# Reading a minibinder's interface with a Rieske domain protein

The target is a Rieske domain-containing protein from Sphingobacterium sp. JB170: MEDRMTGDKLVWHPIGALPKEGEIRKVKIDGRTICIVEQGNQLYATGARCPHAGADLSQGWCDRGKLVCPVHRHHFDLESGRGDPGQGNFIPVFPIQTIEGKMCVGMKVPWWKRIF

The starting design is a 64-residue minibinder: DLDFLDDMTPNEIGDEIYLRMENEPYAMEIYLRYVRRNRRRRGLTEEEIKEIFKEIYREIMARQ

Here is the predicted structure of the unmutated complex.
């Protein structure tokens, strides 16, 4: 039985194929299109849309721990999702864990179902 | 400028709203106003929820 949490807790989903070093892999998991990125022997998961103009972040690159949007060069910290000073924006980030030998991404239960 | 919201799912827009509520106090205020405005609507479709979320997100971004 897989351990599940409700409310504000996370549900863990297998990622599948992992990116190679330097690759930004775009995948769809739990109704979300996200980027999976390997940098510095660590995996990161972020939202795939730049909040500035909706650009596809998987078409960008990484620069010293930041995901860089290809259109206006907005930078987002891979750990926190926070934009550089002056940007005033954020992208979602999602935790990654190994669960039962598989790399998994944690995502909140669809919280909108509880409110409406 | 926010036309890309049409290509997002409710889960994706919800993540964006939640992130702003964690970081911007006015975002929580806006979210709660919409919850109150819609409190008598139950059984909403995914598309109806998405439209509400797009309104919330647009209002949050207009305050920045």
């Amino acid at each position: 039985m897989e351990d599940r949490m409700t409310g504000d807790k996370l549900v863990w989903h297998p990622i599948g194929a992992l990116p190679k070093e330097g690759e930004i892999r775009k995948v769809k998991i739990d109704g979300r299109t996200i980027c999976i990125v390997e940098q510095g022997n660590q995996l990161y998961a972020t939202g795939a849309r730049c909040p500035h103009a909706g650009a596809d972040l998987s078409q960008g690159w990484c620069d010293r721990g930041k995901l860089v949007c290809p259109v206006h060069r907005h930078h987002f910290d891979l750990e926190s999702g926070r934009g550089d000073p002056g940007q005033g924006n954020f992208i979602p980030v999602f935790p990654i864990q190994t669960i039962e030998g598989k790399m998994c991404v944690g995502m909140k239960v669809p919280w909108w179902k509880r409110i409406f | 400028d926010l036309d890309f919201l049409d290509d997002m799912t409710p889960n994706e827009i919800g993540d964006e709203i939640y992130l702003r509520m964690e970081n911007e106090p006015y975002a929580m205020e806006i979210y709660l106003r919409y919850v109150r405005r819609n409190r008598r609507r139950r059984g909403l479709t995914e598309e109806e929820i998405k439209e509400i979320f797009k309104e919330i997100y647009r209002e949050i971004m207009a305050r920045q």

The binder's second helix lies along target residues Arg32, Phe90, Pro92 and Lys108. Its first helix sits by the target's Ala53 and Gly54, while its third and fourth meet the target's tail, from Trp111 to Phe116.

All structures here, and the direction of every change in binding, come from computation and have not been measured. Each step makes a pair of replacements in the running best and is compared with it.

## 1. What do F4Y and Y18L do?

The binder's Phe4, in the first helix, rests against the target's Ala53 and Gly54. Its Tyr18, in the second, lies against target Lys108.

The pair is expected to help and becomes the running best. Tyr4 keeps the old contacts, reaches target Arg49 and hydrogen-bonds to the backbone of Pro51, a plausible benefit of its added hydroxyl. Leu18 touches both Lys108 and Trp111, and the binder's Glu22 gains a salt bridge with Lys108. Either replacement could be responsible.

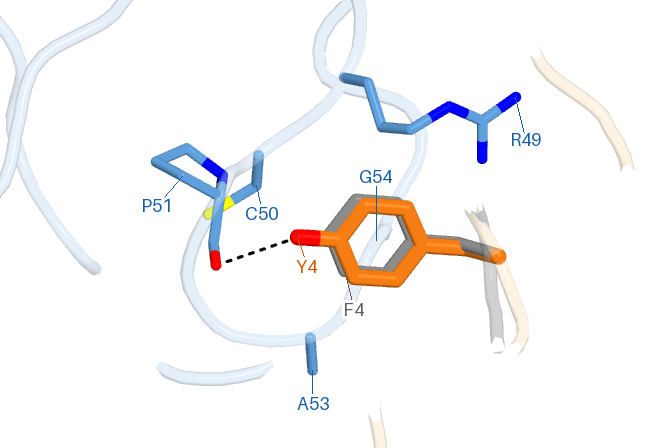
F4Y beside target Arg49, Pro51, Ala53 and Gly54, with the old side chain gray, the new one orange and target residues blue. In every panel, a dashed line is a polar contact in that particular model; only those that persist from model to model count as bonds in the text.

## 2. How do L19Q and E46H fare?

Leu19, in the binder's second helix, covers the target's Phe90, Ile91 and Pro92. Glu46, in the fourth, touches target Trp112.

These replacements are expected to hurt badly, so the running best stays. Gln19 hydrogen-bonds to the target backbone at Ser80 and Ile91 but loses Pro92, while His46 makes no lasting contact. The new bonds may not repay the cost of putting a polar amide on a hydrophobic patch.

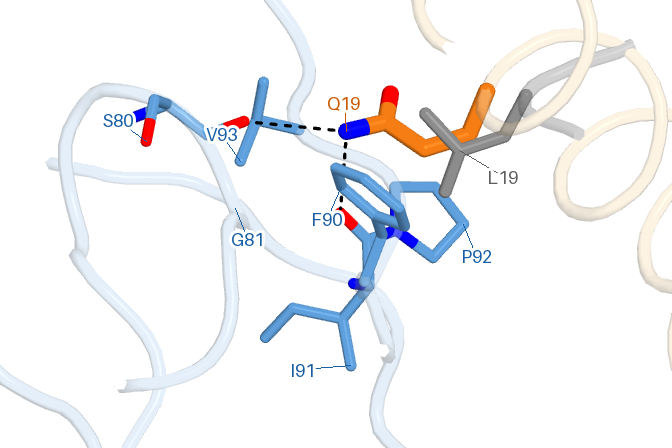
L19Q with target Ser80, Phe90, Ile91 and Pro92.

## 3. What comes of E12Y and E24Q?

The binder's Glu12, in the second helix, lies against target Arg32 and hydrogen-bonds to the backbone of Thr33. Glu24, in the following loop, touches target Phe90.

The change is expected to hurt severely and is dropped. The variant cannot be placed reliably on the target, leaving no contacts to interpret. Both replacements remove a negative charge, and a bulky tyrosine may be a poor substitute for the carboxylate beside Arg32.

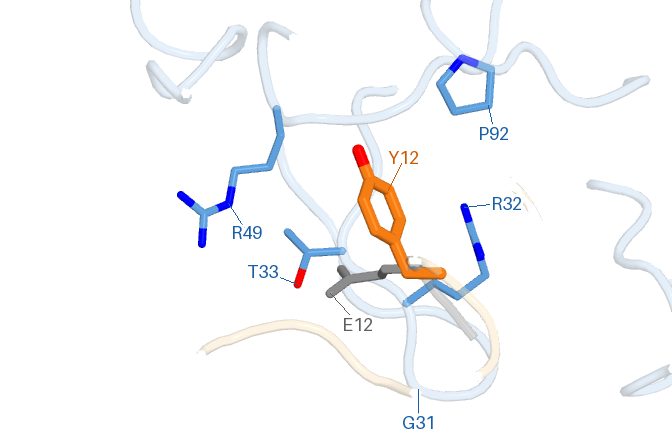
E12Y near target Gly31, Arg32 and Thr33.

## 4. What about E12D with R42F?

Here the binder's Glu12, next to target Arg32 and Thr33, becomes shorter but keeps its charge. Binder loop residue Arg42, which hydrogen-bonds to the backbone of target Ile115, turns aromatic.

A large loss is predicted, with no dependable bound structure, and neither replacement is kept. Aspartate may be too short to reach Thr33, though phenylalanine's inability to make Arg42's side-chain hydrogen bonds could also matter.

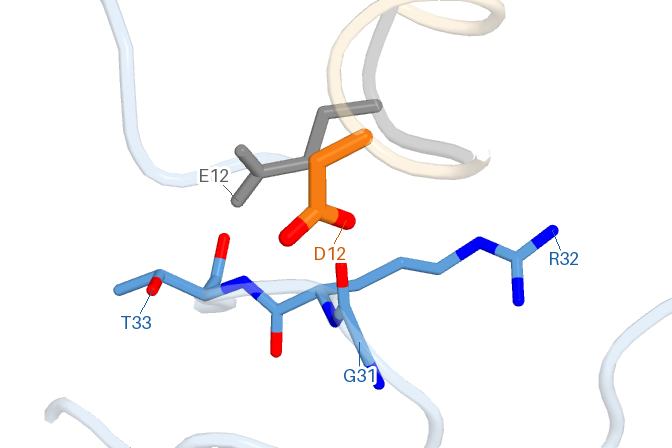
E12D overlaid on the earlier design's pose, with target Gly31, Arg32 and Thr33.

## 5. Where do E12M and N23G lead?

Methionine offers a long, uncharged side chain in place of the binder's Glu12 by target Arg32. Asn23, at the end of the binder's second helix, hydrogen-bonds to target Arg82 and touches Phe90.

This pair is expected to hurt greatly and is set aside. The binder's placement is again uncertain. Methionine cannot mimic a carboxylate, and glycine removes Asn23's side chain while possibly loosening the helix, so both are suspects.

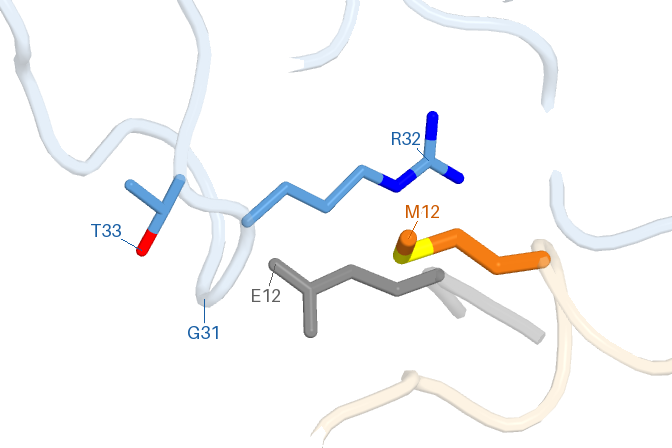
E12M with target Gly31, Arg32 and Thr33.

## 6. What happens with G14S and L19M?

Both positions lie in the binder's second helix. Gly14 only grazes target Trp111, while Leu19 sits on target Phe90, Ile91 and Pro92.

Together they are expected to hurt, and the running best holds. Ser14 now meets Trp111 and Met19 keeps leucine's partners, so the local contacts do not explain the decline. Elsewhere the binder's Glu24 leaves Phe90 and its Gly43 loses a backbone hydrogen bond with Phe116, perhaps reflecting a shift in fit.

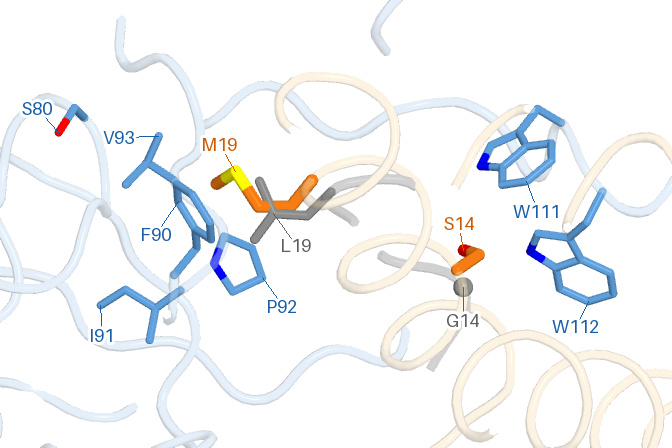
L19M and G14S with target Phe90, Ile91, Pro92 and Trp111.

## 7. How does the design respond to D1N and N23G?

Asp1, at the binder's tip, has no regular partner on the target. Its Asn23 engages target Arg82 and Phe90.

The replacements are expected to hurt a great deal and are discarded. Asn1 stays clear of the target, Gly23 loses both partners, and neighboring Glu24 also comes off Phe90. Since position 1 makes no contact either way, losing Asn23 is the likelier cause.

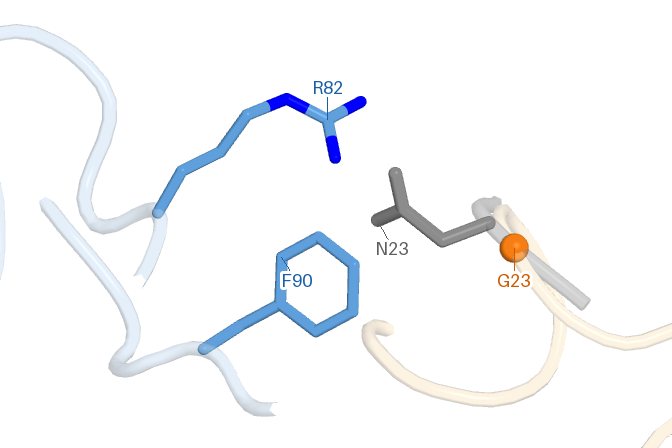
N23G beside target Arg82 and Phe90.

## 8. What is the effect of M8Q and I52W?

Met8, in the loop after the binder's first helix, leans on target Arg49. Ile52, in the fourth helix, contacts target Phe116.

The prediction is a steep drop, so the running best is unchanged. Gln8 merely brushes Arg49, and Trp52 finds no stable partner. The binder's Asn38 and Gly43 also lose Phe116, suggesting that tryptophan is too large for the space around that ring.

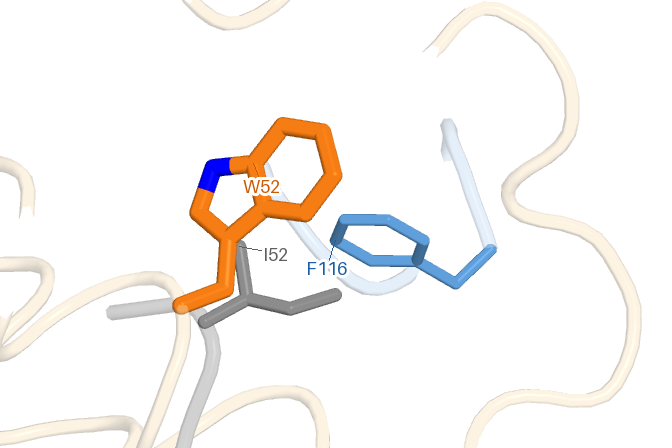
I52W next to target Phe116.

## 9. What follows from R41A and Q64E?

The binder's loop residue Arg41 makes only glancing contact with target Phe116. Its terminal Gln64 hydrogen-bonds to the backbone of target Gly88.

This combination is expected to hurt heavily and is left behind. No trustworthy complex emerges. Glutamate lacks glutamine's side-chain hydrogen-bond donor, and both replacements make the binder more negative, but such modest original contacts do not readily explain so large an effect.

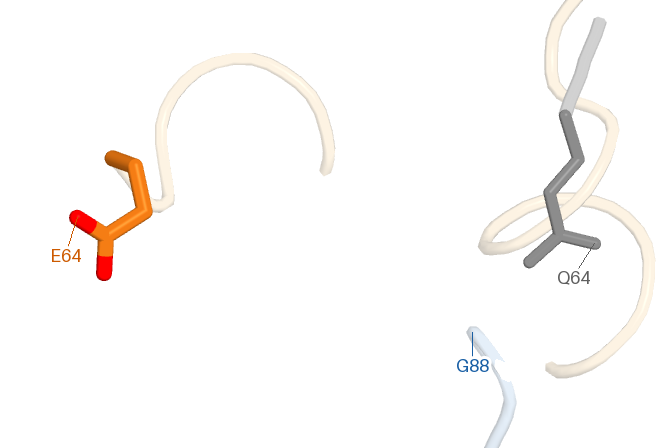
Q64E overlaid on the earlier design's pose, beside target Gly88.

## 10. How do E12L and D15N play out?

These two acids in the binder's second helix both meet target Arg32. Glu12 also bonds to the Thr33 backbone, while Asp15 forms a salt bridge with Arg32 and touches Phe94.

Replacing them is expected to hurt sharply, and the running best stands. The binding arrangement cannot be predicted with confidence. Neutralizing both probably deprives Arg32 of its charge partners. Every variant lacking Glu12 has fared very poorly, although each carried a second replacement.

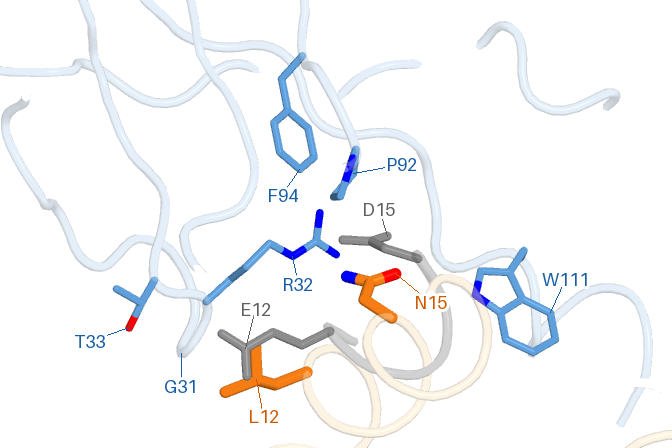
D15N and E12L with target Arg32, Thr33, Pro92 and Phe94.

## 11. What do P10V and R20H bring?

Pro10 starts the binder's second helix, against target Trp112. Farther along, Arg20 rests on target Phe90.

These two are expected to help, giving a new running best. Val10 and His20 keep the same partners, and the binder's Glu22 trades its Lys108 salt bridge for contact with target Met5. The contacts offer no clear explanation. Valine may fit the tryptophan better, or histidine's ring may suit Phe90.

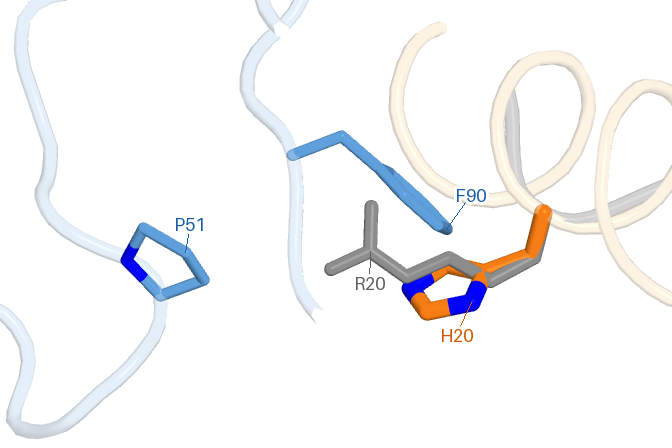
R20H with target Pro51 and Phe90.

## 12. How do Y31F and F53L turn out?

Tyr31, in the binder's third helix, touches target Trp111. Phe53, in the fourth, contacts target Trp111, Trp112 and Phe116.

The pair is expected to help and is carried forward. Phe31 reaches Trp111, Ile115, Phe116 and the target's Met5, while Leu53 keeps Trp112 and Phe116 but gives up Trp111. Removing a hydroxyl and trimming a nearby side chain may let the target's hydrophobic tail settle more snugly.

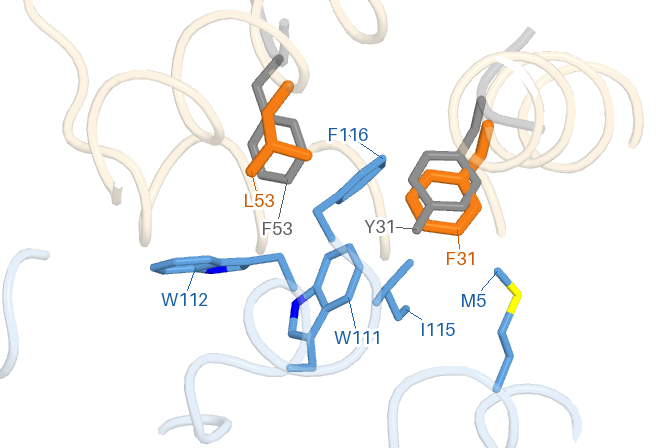
Y31F and F53L with target Met5, Trp111, Trp112, Ile115 and Phe116.

## 13. What changes with E16Y and L19V?

In the binder's second helix, Glu16 now only skims target Pro92. One turn away, Leu19 covers target Phe90, Ile91 and Pro92.

The replacements are expected to help, and both join the running best. Tyr16 spreads across Arg49, Pro51, Ile91 and Pro92 and hydrogen-bonds to the Arg49 backbone. Val19 retains Phe90 and Pro92. The ring seems to fill underused space, and the smaller valine may make room while keeping the patch hydrophobic.

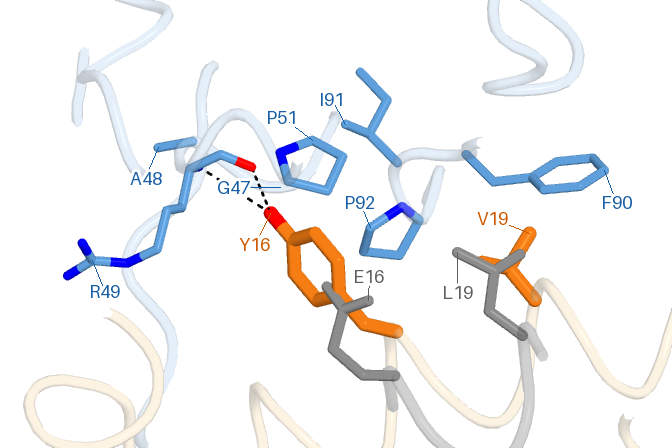
E16Y and L19V with target Arg49, Pro51, Phe90, Ile91 and Pro92.

## 14. Where do Y4H and D15E leave the design?

The binder's Tyr4 lies against target Arg49, Pro51, Ala53 and Gly54, bonding to the Pro51 backbone. Its Asp15 pairs with target Arg32 and touches Pro92 and Phe94.

This step is expected to hurt and is not adopted. His4 keeps the neighbors but loses the hydrogen bond. Glu15 preserves the salt bridge and extends to Trp112, which the binder's Val10 and Ile49 no longer touch. Either histidine's shorter reach or crowding by glutamate could account for the loss.

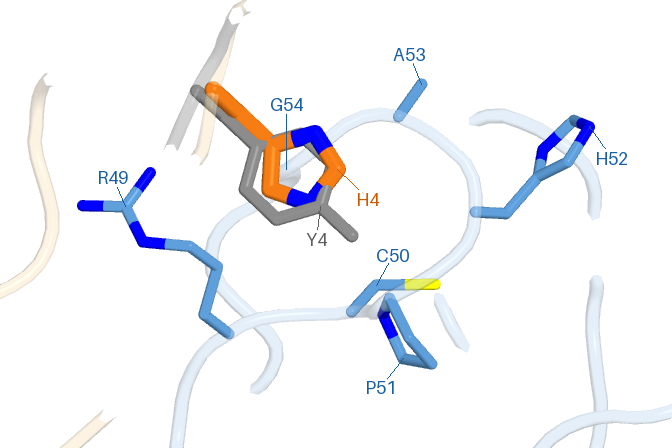
Y4H with target Arg49, Pro51, Ala53 and Gly54.

## 15. What do Y16P and R42K amount to?

The binder's Tyr16 spans target Arg49, Pro51, Ile91 and Pro92, with a hydrogen bond to the Arg49 backbone. Its Arg42 by now has no persistent target contact.

The pair is expected to hurt, so the running best remains. Pro16 retains just a faint contact with Pro92, and Lys42 stays unengaged. Losing the tyrosine's surface and bond is the probable cause, and proline may also strain the helix.

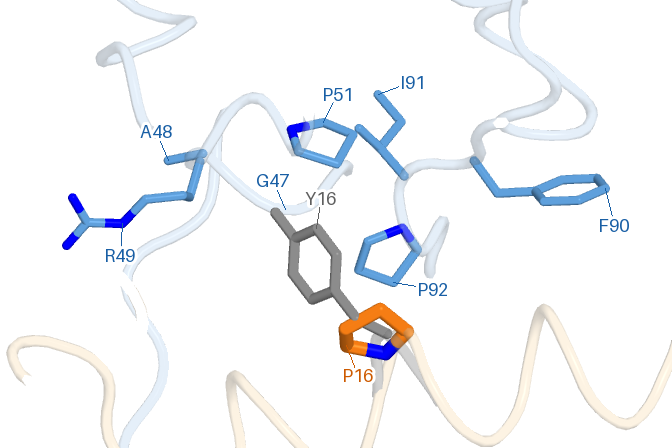
Y16P with target Arg49, Pro51, Ile91 and Pro92.

## 16. How do M21R and N23D compare?

Late in the binder's second helix, Met21 rests on target Trp111. Asn23 bonds to target Arg82 and touches Phe90.

These replacements are expected to hurt substantially and are dropped. Neither new residue holds a contact, even though aspartate might seem a natural partner for Arg82. The binder's Leu18 also leaves Lys108, and its Glu24 leaves Phe90. Charged groups beside these aromatic rings may unseat this end of the helix.

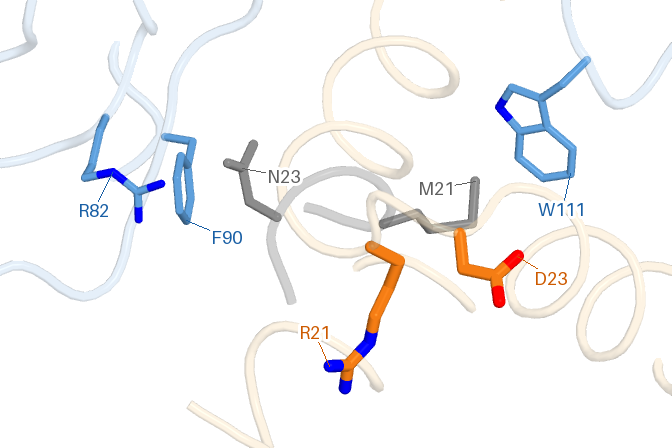
M21R and N23D with target Arg82, Phe90 and Trp111.

## 17. What results from Y16F and N23A?

Both replacements strip a polar group from the binder. Tyr16 hydrogen-bonds to the target's Arg49 backbone and touches Pro51, Ile91 and Pro92, while Asn23 bonds to target Arg82 beside Phe90.

The combination is expected to hurt, and the running best is retained. Phe16 keeps only Pro51 and Pro92, and Ala23 keeps only Phe90. With both hydrogen bonds gone, nonpolar contact alone seems insufficient, though the two losses cannot be separated.

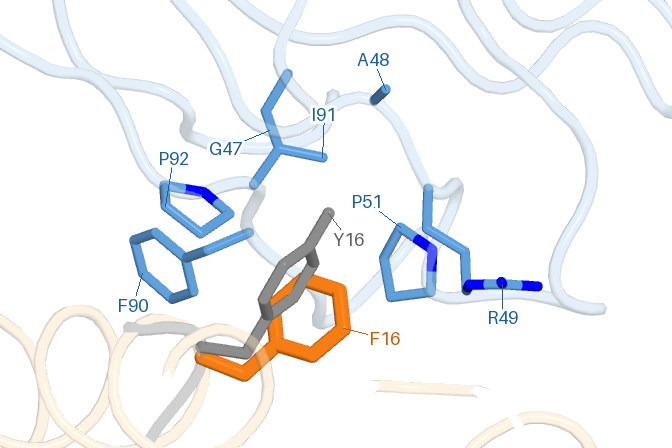
Y16F with target Arg49, Pro51, Ile91 and Pro92.

## 18. What do I49K and M61L do?

In the binder's fourth helix, Ile49 contacts target Trp112 and Phe116. Met61 lightly touches target Gly88 and Asn89.

The pair is expected to make little difference, and the running best stays. Lys49 keeps Phe116 and exchanges Trp112 for a hydrogen bond to the Lys113 backbone, while the binder's Glu46 gains a salt bridge with Lys113. Leu61 only grazes Gly88. The gains and losses may cancel.

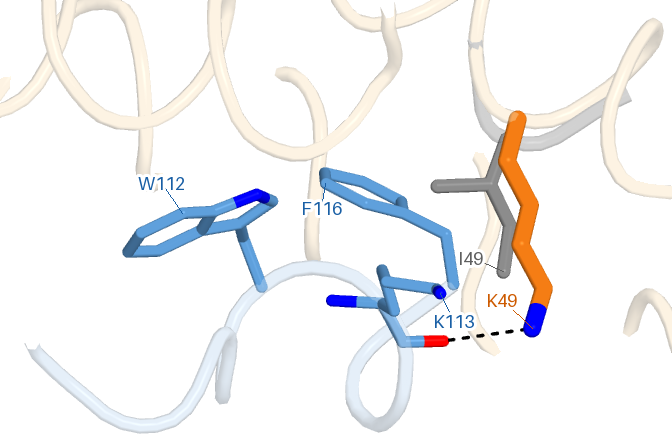
I49K with target Trp112, Lys113 and Phe116.

## What this target wants from a binder

The best design overall comes from step 13 and carries F4Y, P10V, E16Y, Y18L, L19V, R20H, Y31F and F53L: DLDYLDDMTVNEIGDYILVHMENEPYAMEIFLRYVRRNRRRRGLTEEEIKEILKEIYREIMARQ

It is predicted to bind far better than the starting design, and its interface is modelled with confidence.

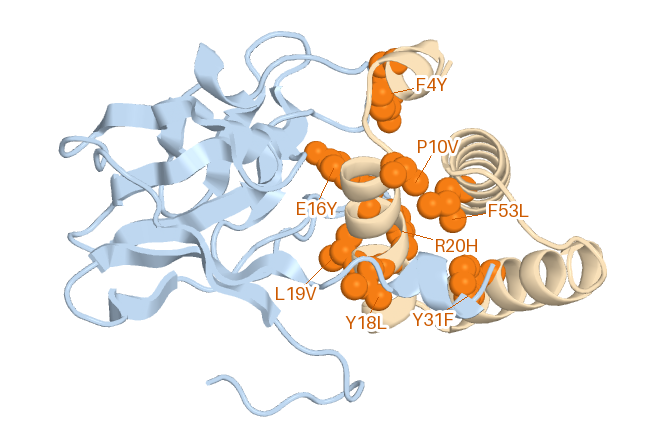
The final complex, with the target pale blue, the binder pale orange and side chains that differ from the start shown as orange spheres.

Because replacements came in pairs, the preferences at single positions are inferences. The predictions favor a second helix that presents Glu12 and Asp15 to the target's Arg32, a compact hydrophobic residue at 19 to Phe90 and Pro92, and the neutral amide of Asn23 to Arg82. They also favor tyrosines at binder positions 4 and 16, which cover target surface while hydrogen-bonding to the backbone at Pro51 and Arg49.

Around the target's Trp111, Trp112, Ile115 and Phe116, the predictions favor moderately sized hydrophobic side chains, such as the binder's Val10, Leu18, Met21, Phe31, Ile52 and Leu53. Position 49 appears more tolerant. They argue against replacing Glu12 or Asn23, removing the tyrosine hydroxyls, putting a polar residue at 19 or a charged one at 21, and crowding the target's Phe116 with a bulky ring at 52.